# Side-chain changes in a minibinder against a DUF1963 protein

The starting design was a 65-residue, three-helix minibinder, and its target was a DUF1963 domain-containing protein from Wohlfahrtiimonas. All structures and binding changes described here were predicted by computation, not observed in experiments.

Target sequence: MIPKELATLLSHTARRAIALTPTAAQVHHDLYASKIGGVPYFPKDALYPTNDDGVPLALLAQLNLSDIFKDAELLSACEQDAALKHLPKSGMLSFFYDITDDLMGLDLEKTGRGNGSAVHYFTEILPESALTQVPFEALRSHIQDDNADDYGALSIDQAVGLMASIKETLYELESESFGNPEIEAFKTALEAYTESLEDEDEEESVMMAIYDAVDATNYGHAVGGYPNFTQFDPRERAQNQQFLLLQIDSIGDVLIGDCGSIQFFMTMEALEQRDFNHVLYDWACG

Starting binder: RDFIREVFYELKVIFIDLRPEEARELLEEVMEDMDRMHEEGIIDREDYKEFFLYYYRIERRYERR

Co-folded model of the target and the binder:
């Protein structure tokens, strides 16, 4: 049971997020659907992302913001939120990763090299005649005809449709606060409360209860709000990458390593400028 | 603090390549090592707590599958 004062302070940390819930719709070939995996929406005149070997990156997810924000209630809820109001409300926002790499494009050594992931924001939704499937077919042929490994979260032949709704999320314990005063108040109260406890089992029980409450709100695919980390928070305070641009979780057929999750983070300043060129990509599993 | 973060970093690298059964076995072994090190006073209470809660979180993620 979470002590009442701690529960109140935790509730003051609440942030809105867009929950992205799997649907049963068959969307693999639906170029305009919001989805995980499948054939990407991609304009002929844009440069398709490839890894350093020239292999096309796979679609991790795409969000048809023009379609999502036809929901007036969702639009209104996002416009009222200090962070989500800056998320574009039209166009296609797309996330790519290297499914042929056993680290799925993650730069563990922090070399700063490689094109293991990409974020593309297409401001205008174009008709099918302006789109290409050539890079996807090249990737599919590489995997199927050349027997390349596929380390992706879904099979190249699978996709999961997404439906958007609003939710609230709660501060993820042990994650970076970036000096947020509601988070710091909660952390201070939590530390004082647990220091008053001499019994380690009682302290562990309180911490597990807090984790359970937070997990119930943060689990799943999402935009905005607090992340649900599998391991540690990869963010550094000085880099100020506060905004959760996308979280993809292990749900249903979507599997990130061994029950892991993927996150993309960016600064609020970059989001306000719609500059998706400086996004932190990370994933972990257990 | 540096110790526990180094442990997490090493686990992240190792778990990327393991099958689910192998990962669960390794995590259980590491948790047993953390229990022993805590009882022996080799790691402090804060580091042990952080790893225990990580272990708790991973077990919950397995239960969801």
């Amino acid at each position: 049971m979470i002590p009442k004062e701690l529960a109140t302070l935790l509730s003051h940390t609440a942030r809105r997020a867009i929950a992205l819930t799997p649907t049963a719709a068959q969307v693999h070939h639906d170029l305009y659907a919001s989805k995980i995996g499948g054939v990407p929406y991609f304009p002929k005149d844009a440069l398709y992302p490839t890894n350093d070997d020239g292999v096309p990156l796979a679609l991790l997810a795409q969000l048809n913001l023009s379609d999502i924000f036809k929901d007036a209630e969702l639009l209104s809820a996002c416009e009222q939120d200090a962070a989500l109001k800056h998320l574009p409300k039209s166009g296609m926002l797309s996330f790519f990763y290297d499914i042929t790499d056993d680290l799925m494009g993650l730069d563990l050594e922090k070399t700063g090299r490689g094109n293991g992931s990409a974020v593309h924001y297409f401001t205008e939704i174009l008709p099918e005649s302006a789109l290409t499937q050539v890079p996807f077919e090249a990737l599919r042929s590489h995997i199927q005809d050349d027997n390349a490994d596929d380390y992706g979260a879904l099979s190249i032949d699978q996709a999961v449709g997404l439906m958007a709704s609003i939710k609230e999320t709660l501060y993820e314990l042990e994650s970076e606060s970036f000096g947020n005063p509601e988070i710091e108040a909660f952390k201070t109260a939590l530390e004082a409360y647990t220091e008053s406890l001499e019994d380690e089992d009682e302290e562990e029980s309180v911490m597990m209860a807090i984790y359970d409450a937070v997990d119930a709100t943060n689990y799943g695919h999402a935009v905005g709000g607090y992340p649900n980390f599998t391991q540690f928070d990869p963010r550094e305070r000085a880099q100020n990458q506060q905004f959760l641009l996308l979280q993809i979780d292990s749900i249903g057929d979507v599997l990130i390593g061994d029950c892991g999750s993927i996150q993309f983070f960016m600064t609020m300043e970059a989001l306000e400028q719609r500059d998706f060129n400086h996004v932190l990509y990370d994933w972990a599993c257990g | 603090r540096d110790f526990i973060r180094e442990v997490f970093y090493e686990l992240k690298v190792i778990f990327i390549d393991l099958r689910p059964e192998e990962a669960r076995e390794l995590l259980e072994e590491v948790m047993e090592d953390m229990d022993r090190m805590h009882e022996e006073g080799i790691i402090d209470r804060e580091d042990y707590k952080e790893f225990f809660l990580y272990y708790y979180r991973i077990e919950r993620r397995y239960e969801r599958r």

The binder sat on a surface rich in acidic residues. Helix 3 supplied most of the interface: Arg45, Arg57, Arg60, Arg61 and Arg64 formed salt bridges, while Phe52, Leu53 and Tyr56 covered a patch around target Met207, Met208 and Tyr211. Helix 1 rested against target Leu103, Leu108, Phe232 and Trp283, and helix 2 made little contact.

Each trial was compared with the parent, meaning the best design up to that point. Residues belong to the binder unless marked as the target's.

## 1. Phe15→Met and Ile58→Asn

With Phe15→Met and Ile58→Asn in place, the binder was predicted to engage the target about as well as the parent. Position 15 in helix 1 lost contact with target Cys285, and position 58 in helix 3 with target Thr230, although both still touched target Gly286. The original side chains therefore seemed dispensable, but the changes were not kept.

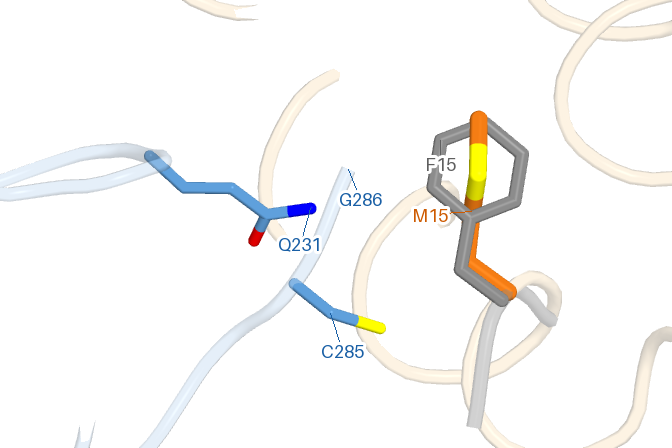
Phe15→Met, with the old side chain in gray, the new one in orange, and target Gln231, Cys285 and Gly286 in blue. Only one of the repeated predictions is pictured each time, with dashes for its possible hydrogen bonds; the discussion ignores those that don't recur across predictions.

## 2. Tyr62→Trp

Following Tyr62→Trp, the binder was expected to bind about as tightly as the parent. Either ring at this helix 3 position hydrogen-bonded to target Asp258. Tryptophan gave up a bond to the backbone of target Gly286 and leaned on target Cys259 instead, apparently an even trade. Tyrosine stayed.

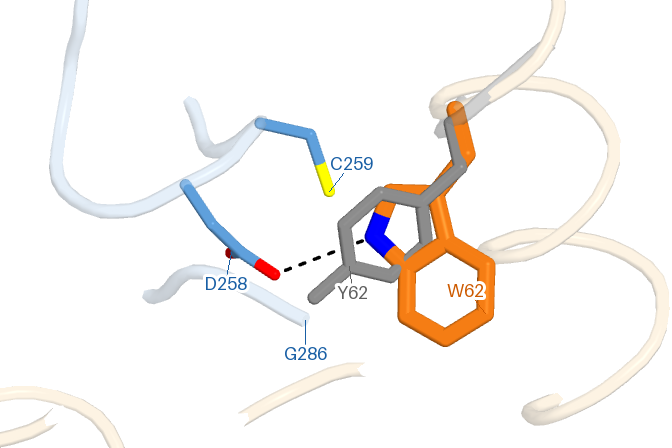
Tyr62→Trp near target Asp258, Cys259 and Gly286.

## 3. Tyr9→Phe

As for Tyr9→Phe, modelled binding was much like the parent's. Tyr9 in helix 1 only grazed target Leu108, Glu109 and Phe232, whereas phenylalanine settled against that leucine. The hydroxyl seemed to matter little, and the parent was retained.

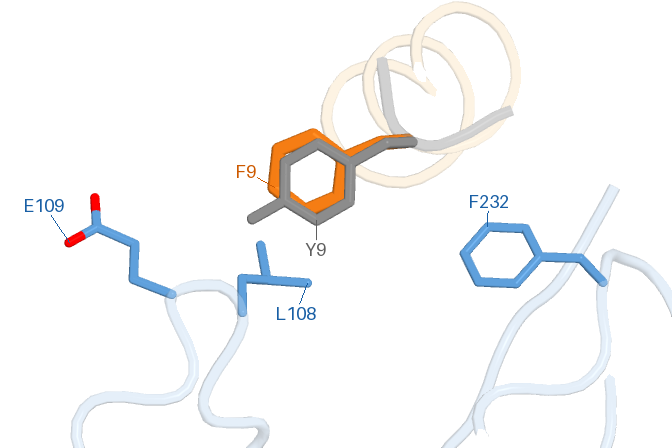
Tyr9→Phe beside target Leu108, Glu109 and Phe232.

## 4. Lys49→Leu

The binder was altered by Lys49→Leu, and its predicted grip tightened. In helix 3, leucine replaced a salt bridge to target Glu203 with packing against the same residue. One turn away, Arg45 gained a salt bridge to target Glu204 and a hydrogen bond to the backbone of target Glu200. A better-seated arginine may thus have outweighed the lost charge pair. Leu49 was carried forward.

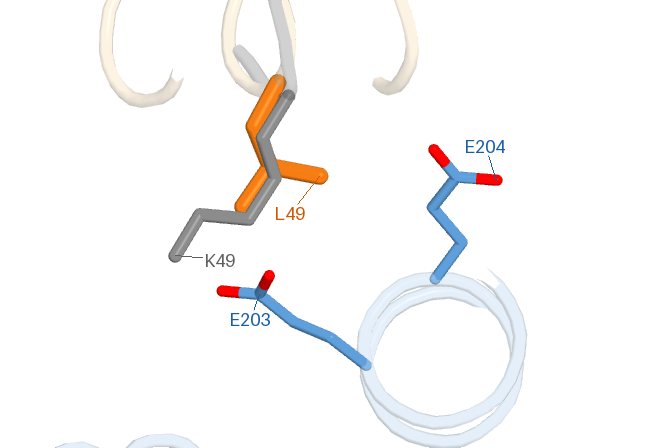
Lys49→Leu beside target Glu203 and Glu204.

## 5. Ile42→Gly

Ile42→Gly neither raised nor lowered the computed affinity appreciably. Neither residue made lasting contact with the target from this loop position, which probably explains the indifference. The change was set aside.

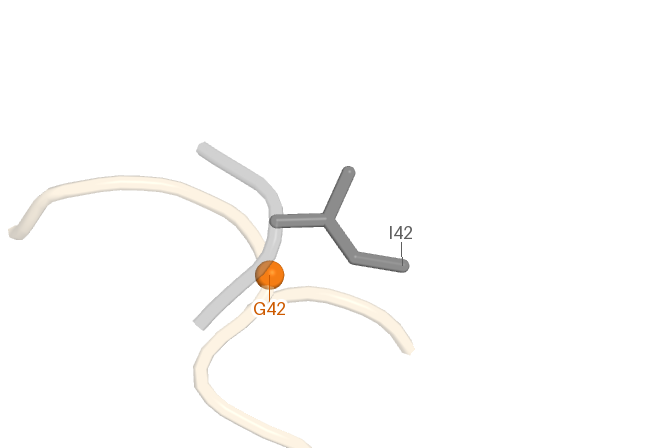
Ile42→Gly, with no target residue close enough to be drawn.

## 6. Asp17→Arg and His38→Tyr

In terms of predicted binding, Asp17→Arg with His38→Tyr made the binder superior to the parent. Asp17 in helix 1 had held a negative charge near target Asp102. Arginine turned that likely repulsion into a salt bridge and also lay against target Leu103. In helix 2, Tyr38 preserved histidine's hydrogen bond to target Glu200 and added packing there. Either change could have supplied the benefit, and both were carried forward.

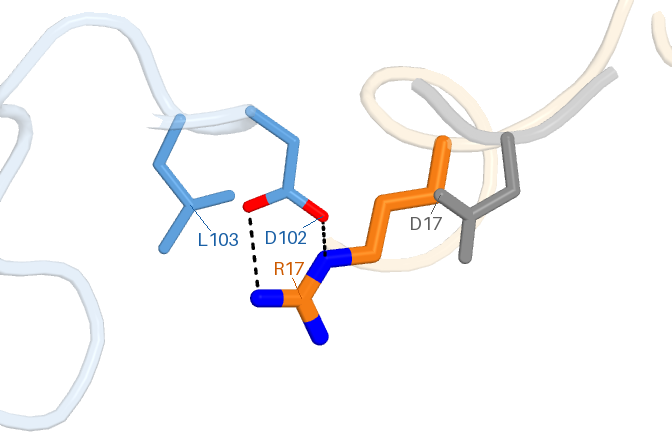
Asp17→Arg near target Asp102 and Leu103.

## 7. Phe8→Lys

With Phe8→Lys in place, the target was predicted to be engaged better than by the parent. Lysine in helix 1 lay against target Phe232, as phenylalanine had. Elsewhere, Arg57 and Ile58 gained contact with target Gln231 and Arg61 bonded to the backbone of target Asn228, while some other contacts disappeared. The local packing did not explain the gain, though added positive charge may have suited this acidic target. Lys8 joined the parent.

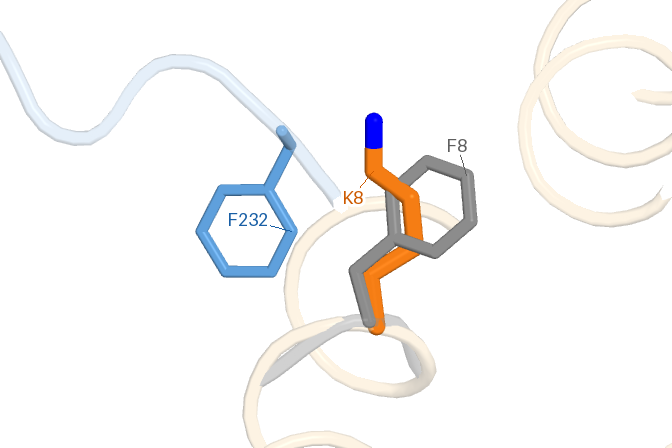
Phe8→Lys beside target Phe232.

## 8. Arg64→Ile

Following Arg64→Ile, the binder was expected to bind far less tightly. Near the end of helix 3, arginine had paired with target Asp215 and Asp249, hydrogen-bonded to target Asn228 and rested on target Tyr219. Isoleucine merely brushed target Asp215, presumably lacking the reach and charge this site favored. Arg64 stayed.

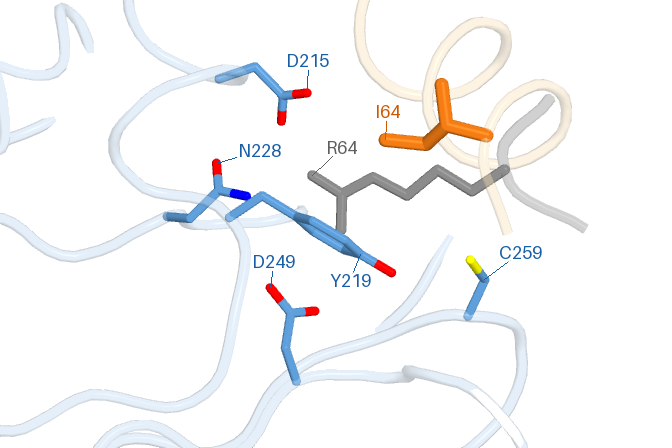
Arg64→Ile among target Asp215, Tyr219, Asn228 and Asp249.

## 9. Arg5→Gly and Lys12→Arg

For Arg5→Gly with Lys12→Arg, both in helix 1, the prediction was looser binding. Position 5 had no persistent target contact before or after. Arg12 kept the salt bridge to target Asp282, trading contact with target Ala284 for a bond to the backbone of target Trp283. Arg57 and Ile58 also lost their packing against target Gln231. Glycine may have destabilized the helix, or the bulkier arginine may have disturbed its neighbors. Neither was kept.

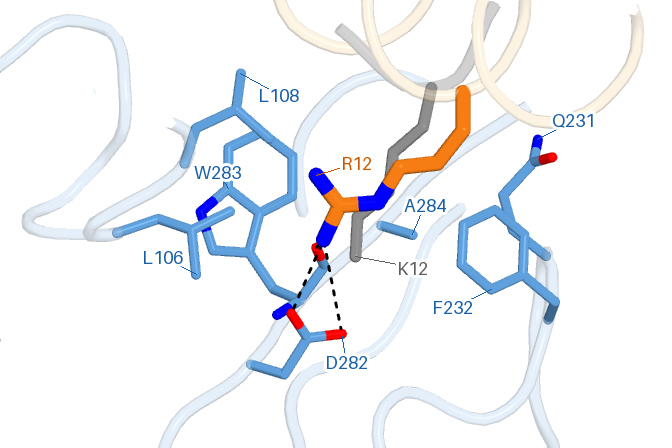
Lys12→Arg near target Gln231, Phe232, Asp282, Trp283 and Ala284.

## 10. Tyr62→Trp

The current parent was altered by Tyr62→Trp, and its modelled grip stayed about as it was. By now, Tyr62 only rested against target Gly286. Tryptophan kept that contact and restored the hydrogen bond to target Asp258, illustrating that an added bond need not improve a design. Tyrosine again remained.

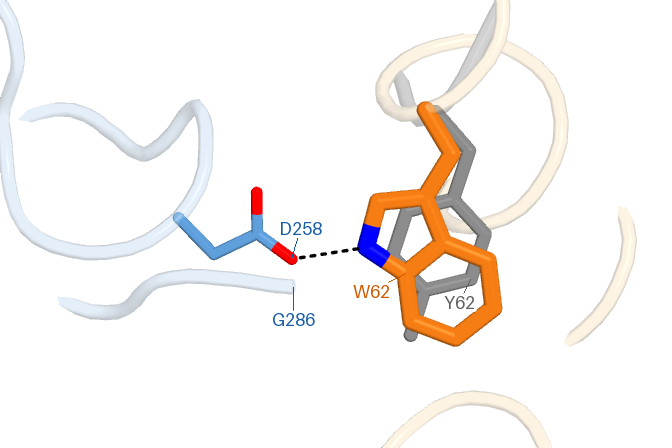
Tyr62→Trp beside target Asp258 and Gly286.

## 11. Arg45→Asn and Leu53→Glu

Next came Arg45→Asn with Leu53→Glu, both in helix 3. Relative to the parent, computed affinity was greatly lowered. Asparagine lost the salt bridges to target Glu200, Glu203 and Glu204. Glu53 still touched target Glu174 and Met207, but now placed a negative charge beside an acid and a nonpolar side chain. Both changes were plausibly costly, though their shares could not be separated, and both were dropped.

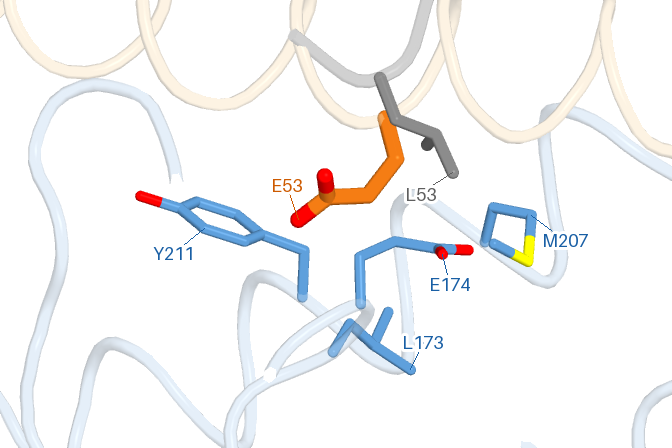
Leu53→Glu among target Leu173, Glu174, Met207 and Tyr211.

## 12. Tyr9→Arg

In terms of expected binding, Tyr9→Arg left the binder on par with the parent. Tyrosine had been lying against target Phe232, which arginine scarcely reached. As in trial 3, this position seemed to contribute little, and extra positive charge brought no evident benefit. Tyr9 was retained.

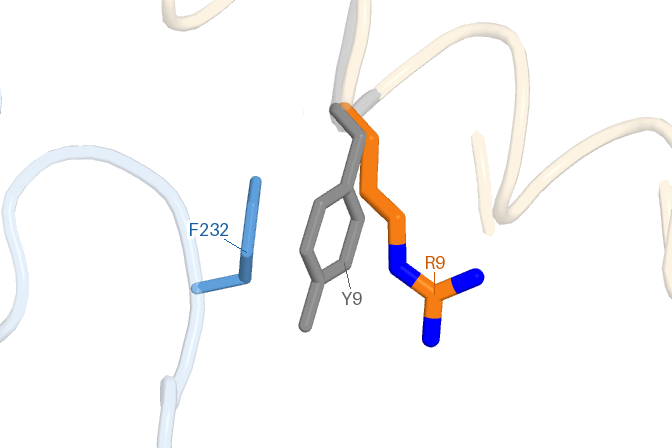
Tyr9→Arg near target Phe232.

## 13. Lys8→Leu and Arg64→Phe

With Lys8→Leu and Arg64→Phe in place, the binder was predicted to engage the target worse than the parent did. Leu8 maintained contact with target Phe232. Phe64 lay against target Asp215, Ala216 and Tyr219, but could form neither arginine's salt bridges nor its hydrogen bond. That loss echoed trial 8, although removing the charge at position 8 may also have mattered. The pair was discarded.

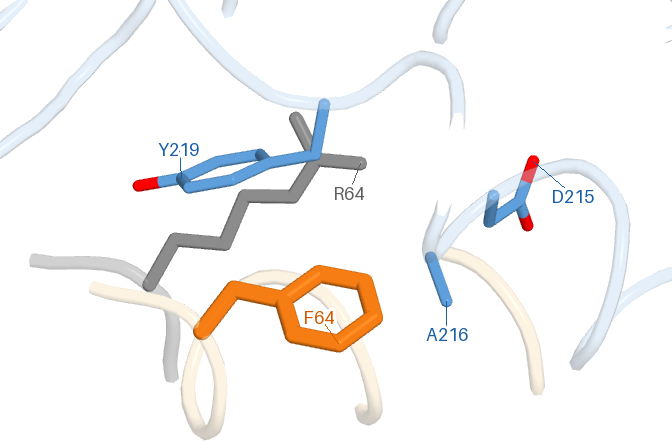
Arg64→Phe near target Asp215, Ala216 and Tyr219, with the old binder laid onto the new pose.

## 14. Arg57→Gln

Following Arg57→Gln, the binder was expected to hold the target far less tightly. From the middle of helix 3, arginine had formed a salt bridge with target Glu172 and hydrogen bonds to the backbone of target Leu173 and Phe229. Glutamine still touched target Tyr211 but bonded instead to the backbone of target Thr230 and Gln231. The shorter, neutral side chain apparently could not replace the charged network, and Arg57 stayed.

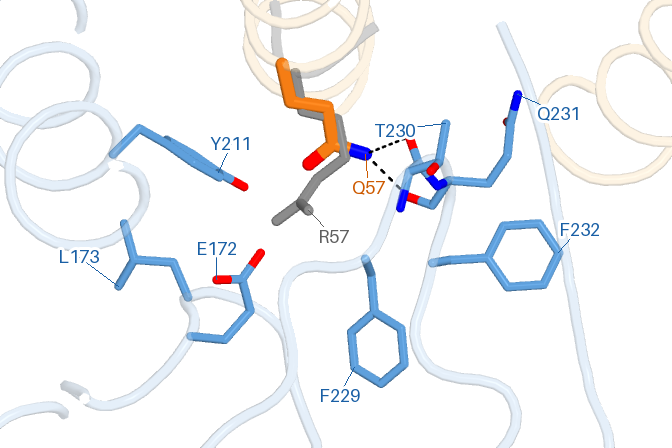
Arg57→Gln among target Glu172, Leu173, Tyr211, Phe229, Thr230 and Gln231.

## 15. Arg64→Lys

As for Arg64→Lys, modelled binding roughly matched the parent's. Lysine retained the salt bridge to target Asp215 and the contact with target Tyr219, while losing target Asp249 and Asn228. Set beside isoleucine and phenylalanine, it suggested that a long, positive side chain mattered more than arginine's full set of partners. The parent was unchanged.

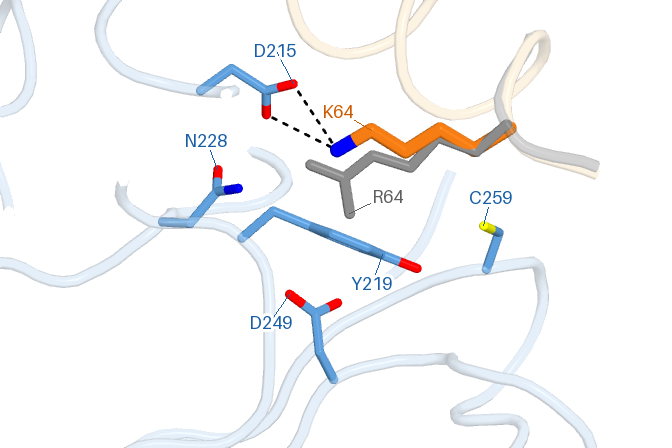
Arg64→Lys among target Asp215, Tyr219, Asn228 and Asp249.

## The resulting design and the target's preferences

The best design overall came from trial 7 and carried Phe8→Lys, Asp17→Arg, His38→Tyr and Lys49→Leu. It was predicted to bind far better than the starting design.

Final binder: RDFIREVKYELKVIFIRLRPEEARELLEEVMEDMDRMYEEGIIDREDYLEFFLYYYRIERRYERR

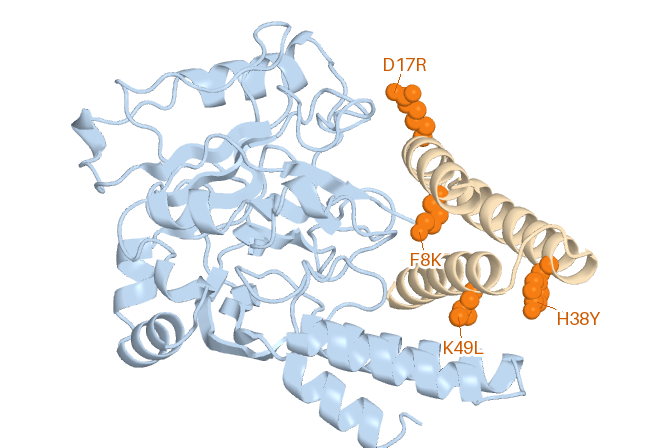
The final complex, with the target in pale blue, the binder in pale orange, and side chains that differ from the start as orange spheres.

The predictions favored long, positive side chains facing the target's acids. The clearest cases were arginine at position 57, by target Glu172, and arginine or lysine at 64, by target Asp215. Arg17 and Arg45 fitted that pattern, though they were tested only in paired changes. Arg60 and Arg61 also formed salt bridges, and the aromatic Phe52 and Tyr56 covered target Met208, but these were never varied.

Charge was not the whole story: the predictions preferred leucine to lysine at 49, yet lysine to phenylalanine at 8. Paired changes were also consistent with keeping Lys12, Tyr38 and a nonpolar Leu53, while positions 9, 15, 42, 58 and 62 tolerated the replacements tried. The predictions argued most strongly against neutral side chains at 57 and 64 and, more tentatively, against acids at 17 or 53, a short neutral residue at 45, and glycine within helix 1.